The target is the molybdopterin synthase sulfur carrier subunit from a Gammaproteobacteria bacterium.

Target sequence: MQLMSNTNEITVFYFGSIGDHKQSLPSKYSFEKDYTTGKLWNELQSKIDYSGEILVAVNHTYVDMKYVLKHGDEVAFFPPVTGG

Starting minibinder: GPEANPSPEEFEKRKKYLRGMASAVYHHVDSPREKREIRREAERVLGSPDATWRDLERFRRRLLRLAQQ

Predicted starting complex, target first:
């Protein structure tokens, strides 16, 4: 019997000033279950000296920090845009 | 594809995403020529009522290429 994988993998992009830290950040991230954009950001932020606010998008749409990640999701982190 | 008939709400959410992506890429590229191209294309595609879903996706792919160079 072949064991089924419980591991989900996502691709992560970092834009703007967050991208200045990308050598310290993974482009692929693995997790087992019930992992949110907020938990992901907390983990990533702990590896860099970045204290600014962020926006997060999954599959090219902005989401909140409670979005539950799925295998194959494309996640992007942005600094806040200048809106006015 | 055939599912490229987004609702008006989905269309506006994608435009909102692209405005953020374009801003981040604009401020990150070094080339004045690339900065001008990003601004011009953003105005044309995101400021036009006539832009299609394919126009948005083409712009997204261009921004991604610029971000990764």
């Amino acid at each position: 019997m072949q064991l089924m994988s419980n591991t989900n993998e996502i691709t992560v992009f970092y834009f703007g000033s967050i991208g200045d830290h990308k050598q310290s950040l993974p482009s692929k991230y693995s997790f087992e279950k019930d992992y949110t954009t907020g938990k992901l950001w907390n983990e990533l932020q702990s590896k860099i000296d970045y204290s600014g606010e962020i926006l997060v998008a999954v599959n090219h749409t902005y989401v909140d920090m409670k979005y539950v990640l799925k295998h194959g999701d494309e996640v992007a982190f942005f600094p806040p845009v200048t809106g006015g | 594809g055939p599912e490229a008939n987004p609702s008006p709400e989905e269309f506006e959410k994608r435009k909102k995403y692209l405005r953020g992506m374009a801003s981040a890429v604009y401020h990150h590229v070094d080339s004045p020529r690339e900065k001008r191209e990003i601004r011009r294309e953003a105005e044309r595609v995101l400021g036009s009522p006539d832009a299609t879903w394919r126009d948005l996706e083409r712009f997204r792919r261009r921004l991604l290429r610029l971000a990764q160079q």

Every structure here, and every verdict on whether binding rises, falls or holds, comes from computation rather than measurement.

Q: In the binder's first helix, Tyr17 lies against target Ala57, His60, Tyr62 and Phe78, Arg19 makes no lasting contact, and Ala24 grazes target Phe15, Gly16 and Phe78. Would Y17N+R19F+A24Q hurt the binder's grip?

A: Yes, it is predicted to weaken binding, and the mutant cannot be placed reliably on the target. Losing the broad tyrosine ring is a plausible cause, though the changes are not separated. The starting design remains the reference, the best so far.

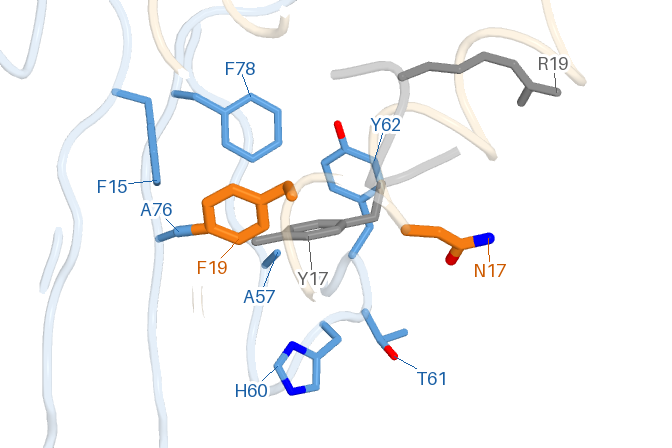
Y17N and R19F near target Ala57, His60, Tyr62 and Phe78, with old side chains gray, new ones orange and target residues blue. Here and below, any dashes link polar atoms that lie close in one sampled model; some don't hold up in repeat predictions, and the text doesn't count them.

Q: Binder Met21, in the first helix, rests on target Phe15 and Phe78, while nearby His27 and the loop residue Ser7 have no steady partner. How would you sum up S7T+M21I+H27E?

A: A large predicted improvement, making this the reference. Ile21 keeps both phenylalanines, Glu27 brushes target Val81 and Thr82, and Thr7 stays free. Binder Tyr17, Ala24 and His28 gain packing on target Ala76, Phe15 and Asp20, respectively. The stiffer, branched isoleucine may seat the helix better, but the credit is shared.

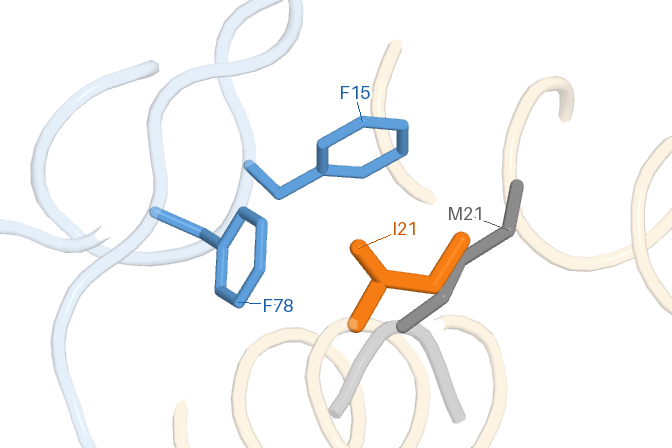
M21I beside target Phe15 and Phe78.

Q: Binder Lys13 touches target Thr61, Ile21 meets the two phenylalanines, and Ala67, in the third helix, sits on target Phe15. Is K13L+I21M+A67Q likely to hurt the interaction?

A: Yes, badly, by the prediction. Met21 and Gln67 keep those partners, and Gln67 adds a hydrogen bond to the backbone of target Gly16, but Leu13 loses its contact. Binder Arg14 and His28 lose hydrogen bonds to target His60 and Asp20, and Tyr17 leaves target Ala76. The new bond apparently cannot offset a looser fit.

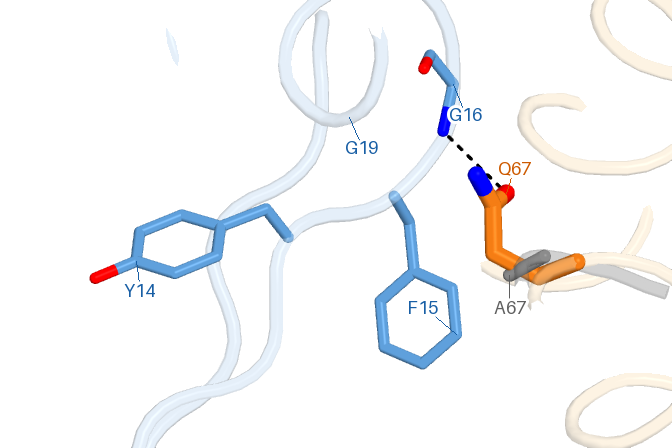
A67Q beside target Phe15 and Gly16.

Q: Along the binder's first helix, Lys16 leans on target Tyr62, Gly20 skims target Tyr62 and Phe78, and Glu27 brushes target Val81 and Thr82. After K16L+G20Y+E27Y, does binding go down?

A: Yes, predicted binding falls sharply, with no dependable bound arrangement. A tyrosine may simply not fit where glycine lay so close to the target's rings.

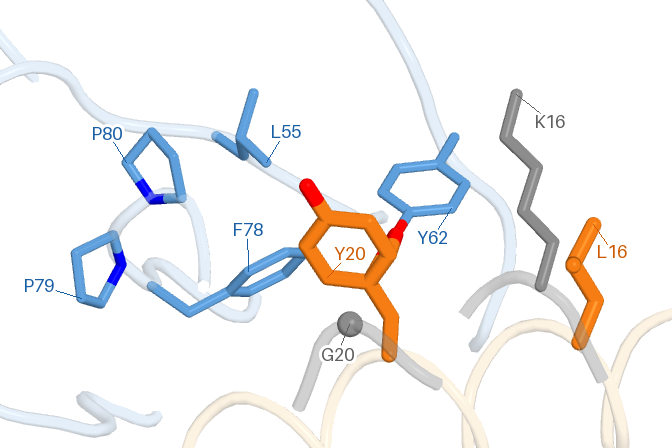
G20Y and K16L near target Tyr62 and Phe78.

Q: Binder Lys13 meets target Thr61, Tyr17 covers target Ala57, His60, Ala76 and Phe78, and Glu27 lies lightly by target Val81. True or false: K13N+Y17Q+E27V would outperform the reference.

A: False, it is expected to fall far short, and its placement is uncertain. Again a smaller polar amide has replaced Tyr17, which suggests that this patch needs the ring.

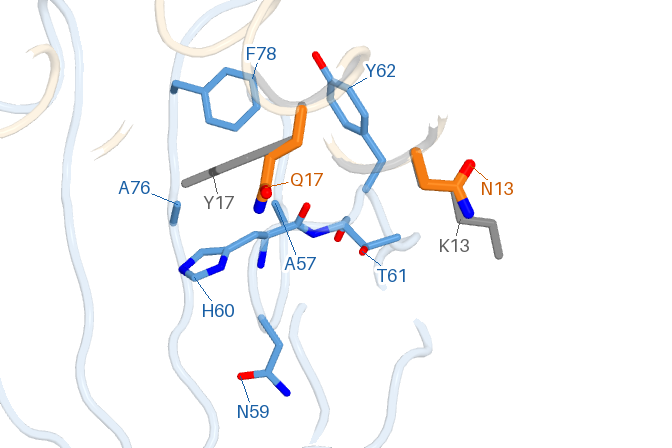
Y17Q and K13N overlaid on the earlier design's pose, near target Ala57, His60, Thr61 and Phe78.

Q: Binder Ala67 sits against target Phe15. Would A67L weaken the binder's hold?

A: Yes, severely in the model, which finds no convincing way to dock it. Leucine suits aromatic neighbors chemically, so the likely problem is room, which may also have troubled the glutamine mutant.

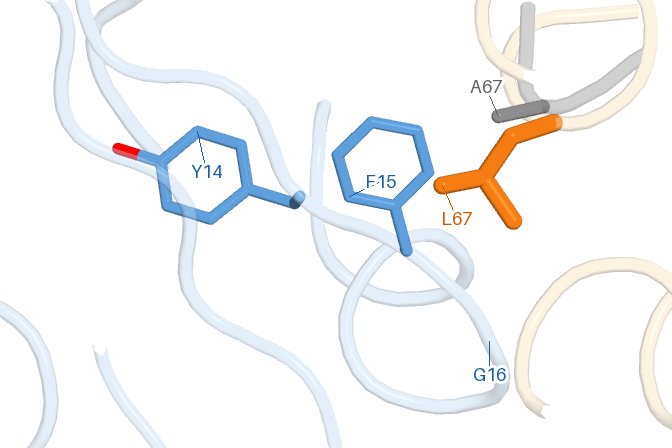
A67L overlaid on the earlier design's pose, by target Phe15 and Gly16.

Q: Binder Ile21 rests on target Phe15 and Phe78. What does I21V do?

A: A steep predicted decline. Valine still reaches both rings, but binder Tyr17, Ser23 and His28 lose packing on target Ala76, Val81 and Gly16, respectively. Being one carbon shorter, it probably underfills the site and shifts the helix.

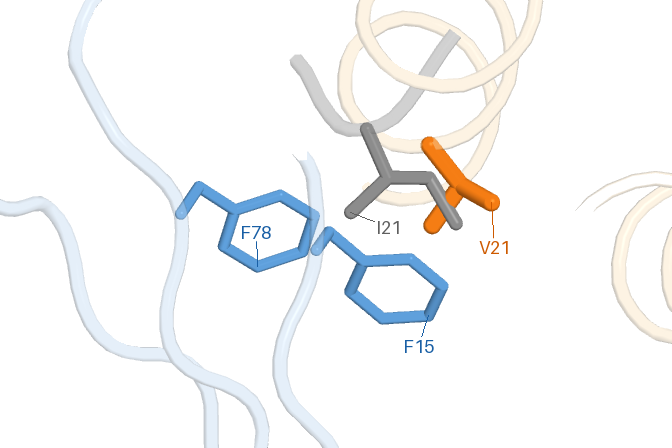
I21V against target Phe15 and Phe78.

Q: Binder Lys16 leans on target Tyr62. Could you tell me whether K16E is likely to hurt?

A: Yes, it is predicted to hurt. Glu16 still lies on the tyrosine, while binder Ala24 loses its packing on target Phe15. A negative charge may suit the ring less well, though the contacts do not explain that distant loss.

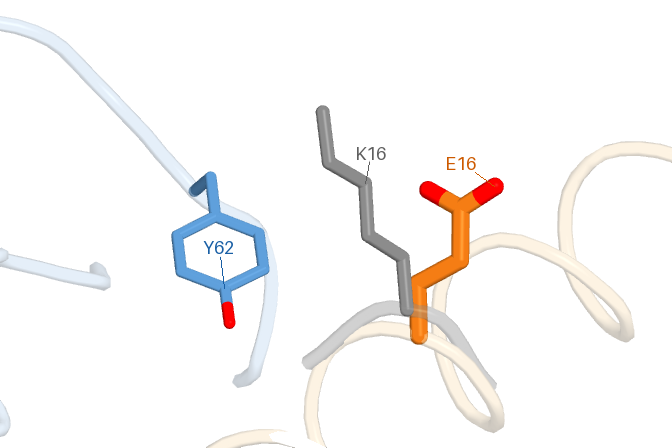
K16E next to target Tyr62.

Q: Leu64, in the binder's third helix, lies on target Phe13 and Phe15. Does binding drop after L64I?

A: No, computed binding goes up, and this becomes the reference. Ile64 touches the same rings, so the contacts offer no explanation; its different branching may fit them more snugly.

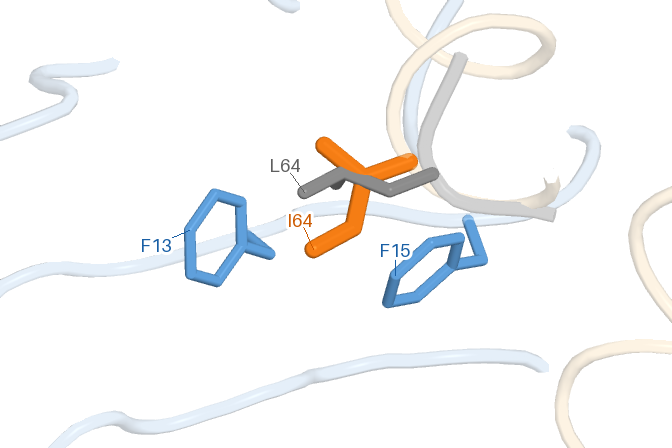
L64I against target Phe13 and Phe15.

Q: Binder Gly20 skims target Tyr62 and Phe78. In the third helix, Arg60 lies on target His60, and Gln68 has a backbone hydrogen bond with target Lys22. True or false: G20K+R60P+Q68N would beat the reference.

A: False, it is predicted to do far worse, with no trustworthy pose. Proline tends to break helices and lysine could crowd position 20, so either might be responsible.

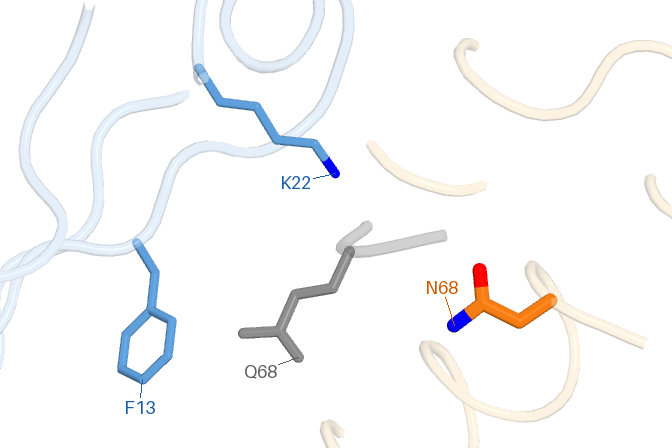
Q68N overlaid on the earlier design's pose, near target Phe13 and Lys22.

Q: Binder Lys16 touches target Tyr62, Ser23 touches target Val81, and Glu41, in the second helix, has no regular partner. Would K16E+S23G+E41D loosen the grip?

A: No, predicted binding holds about steady, and the reference stays. Glu16 and Gly23 now only graze their partners and Asp41 remains free, but binder Glu27 gains a hydrogen bond to the backbone of target Thr82. That may compensate for K16E, which was costly alone.

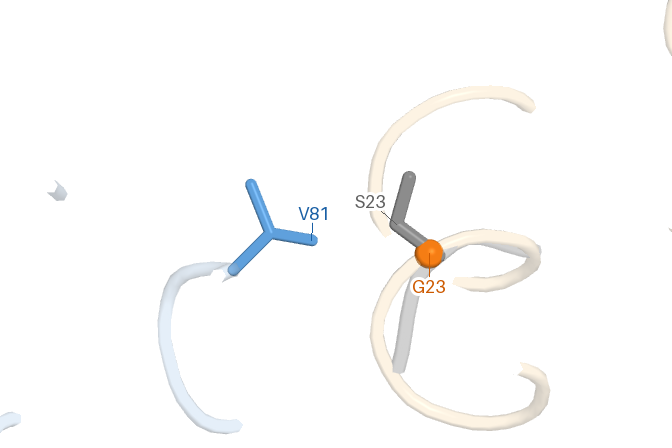
S23G beside target Val81.

Q: Binder Lys13 rests on target Thr61. Briefly, what is the consequence of K13N?

A: Essentially none is predicted, so it is not kept. Asn13 preserves the contact, which seems to need neither length nor charge. This points suspicion in K13N+Y17Q+E27V toward the other changes.

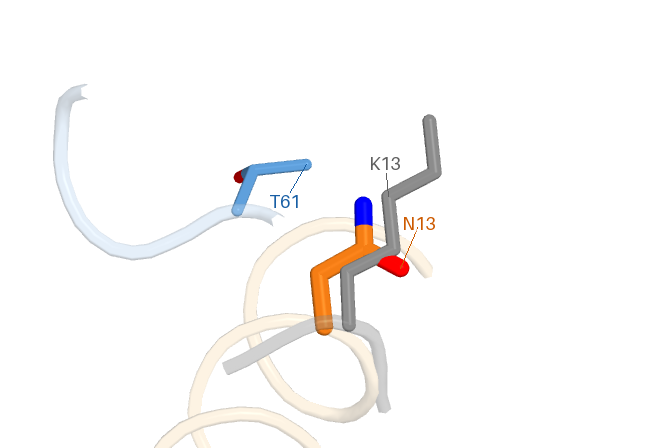
K13N beside target Thr61.

Q: Binder Ile64 lies on target Phe13 and Phe15, while its neighbor Arg65 and Ala22, in the first helix, make no steady contact. Might A22G+I64E+R65E harm the interaction?

A: No, it is expected to help, and becomes the reference. Glu64 still lies on both rings, presumably through its carbon stem, despite the like charge of target Glu74 nearby. Gly22 and Glu65 stay free, and binder Arg14 moves its hydrogen bond to the backbone of target His60. These contacts do not clearly explain the gain, and no single change can claim it.

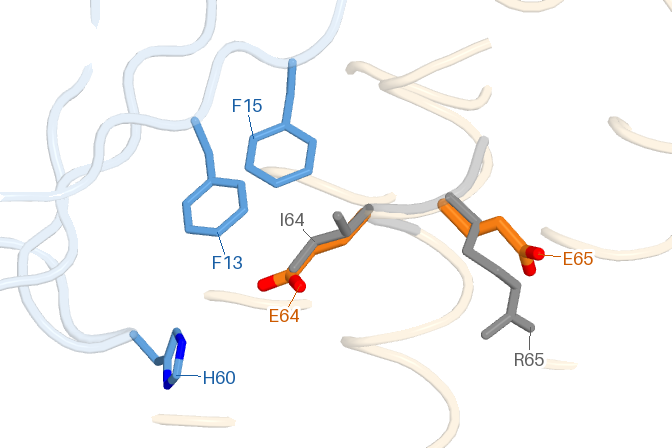
I64E and R65E near target Phe13, Phe15 and His60.

Q: Binder Lys16 still leans on target Tyr62. After K16Q, does binding fall?

A: No, it stays roughly level in the prediction, leaving the reference unchanged. Gln16 only grazes the ring, so neither close packing nor a positive charge seems essential here.

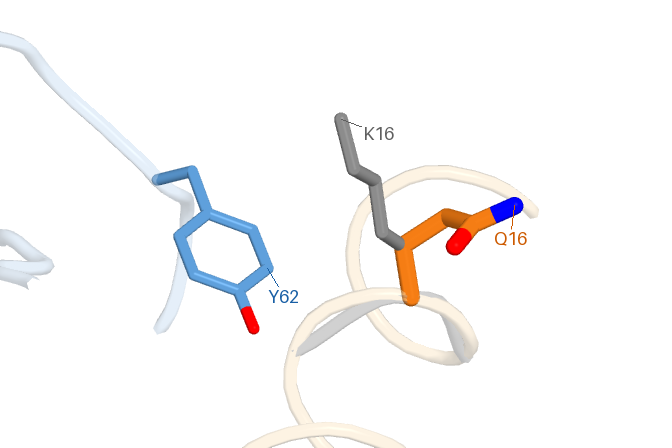
K16Q next to target Tyr62.

Q: Binder Gly20 skims target Tyr62 and Phe78, and Glu64 lies on target Phe13 and Phe15. His28, in the first helix, touches target Gly16 and Asp20, hydrogen bonding to the latter. True or false: G20Y+H28Q+E64W would outdo the reference.

A: False, it is predicted to be far weaker, and no reliable complex emerges. Every mutant enlarging Gly20 has fared this way, though always with other changes, and the bulky tryptophan could also clash.

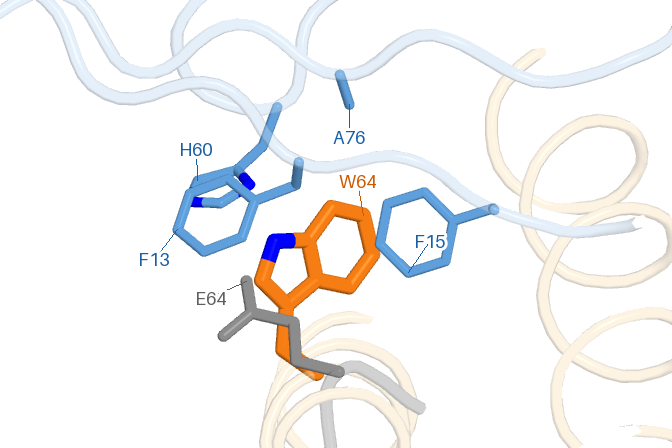
E64W near target Phe13 and Phe15.

Q: Binder His28 touches target Gly16 and bonds to target Asp20. At the binder's ends, Gly1 is free and Gln69 grazes target Lys22. Would G1N+H28N+Q69R hurt the grip?

A: No, modelled binding is about the same, so the reference stands. Asn28 keeps both partners and adds a hydrogen bond to the backbone of target Gly16, Arg69 forms a backbone hydrogen bond with target Lys22, and Asn1 stays free. Exposed bonds like these may gain little over bonds to water.

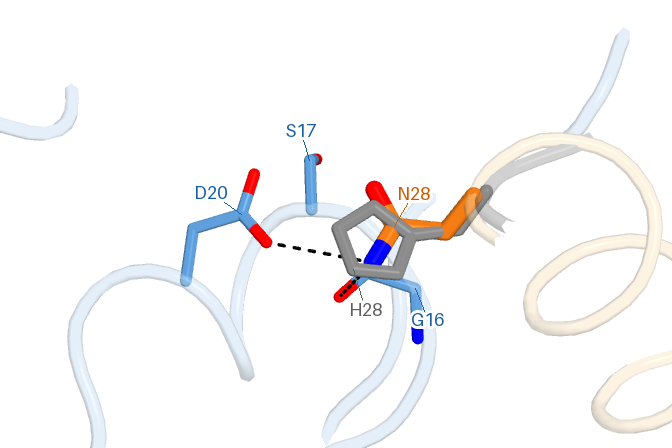
H28N beside target Gly16 and Asp20.

The best design carries S7T+M21I+A22G+H27E+L64E+R65E. It has a confidently modelled interface and is predicted to bind far better than the start.

Final sequence: GPEANPTPEEFEKRKKYLRGIGSAVYEHVDSPREKREIRREAERVLGSPDATWRDLERFRRRLEELAQQ

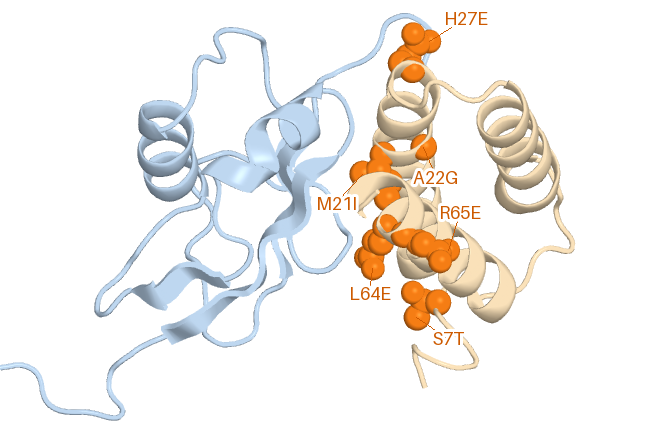
The final complex, with the target pale blue, the binder pale orange and side chains that differ from the start as orange spheres.

The predictions favor a close fit over the target's strand residues Phe13, Phe15 and Phe78. On the binder, that means isoleucine rather than valine at 21, alanine at 67 and, on evidence from combined changes, tyrosine at 17 and glycine at 20. Position 64 prefers isoleucine to leucine and accepts glutamate alongside A22G+R65E.

Around this core, the favored design has binder Arg14 and Arg60 on target His60, and a hydrogen-bonding side chain at 28, histidine or apparently asparagine, facing target Asp20. Binder position 13 tolerates asparagine and 16 tolerates glutamine. The predictions argue against glutamate alone at 16, extra bulk at 20 or 67, small polar replacements for Tyr17, and probably proline at 60 or tryptophan at 64.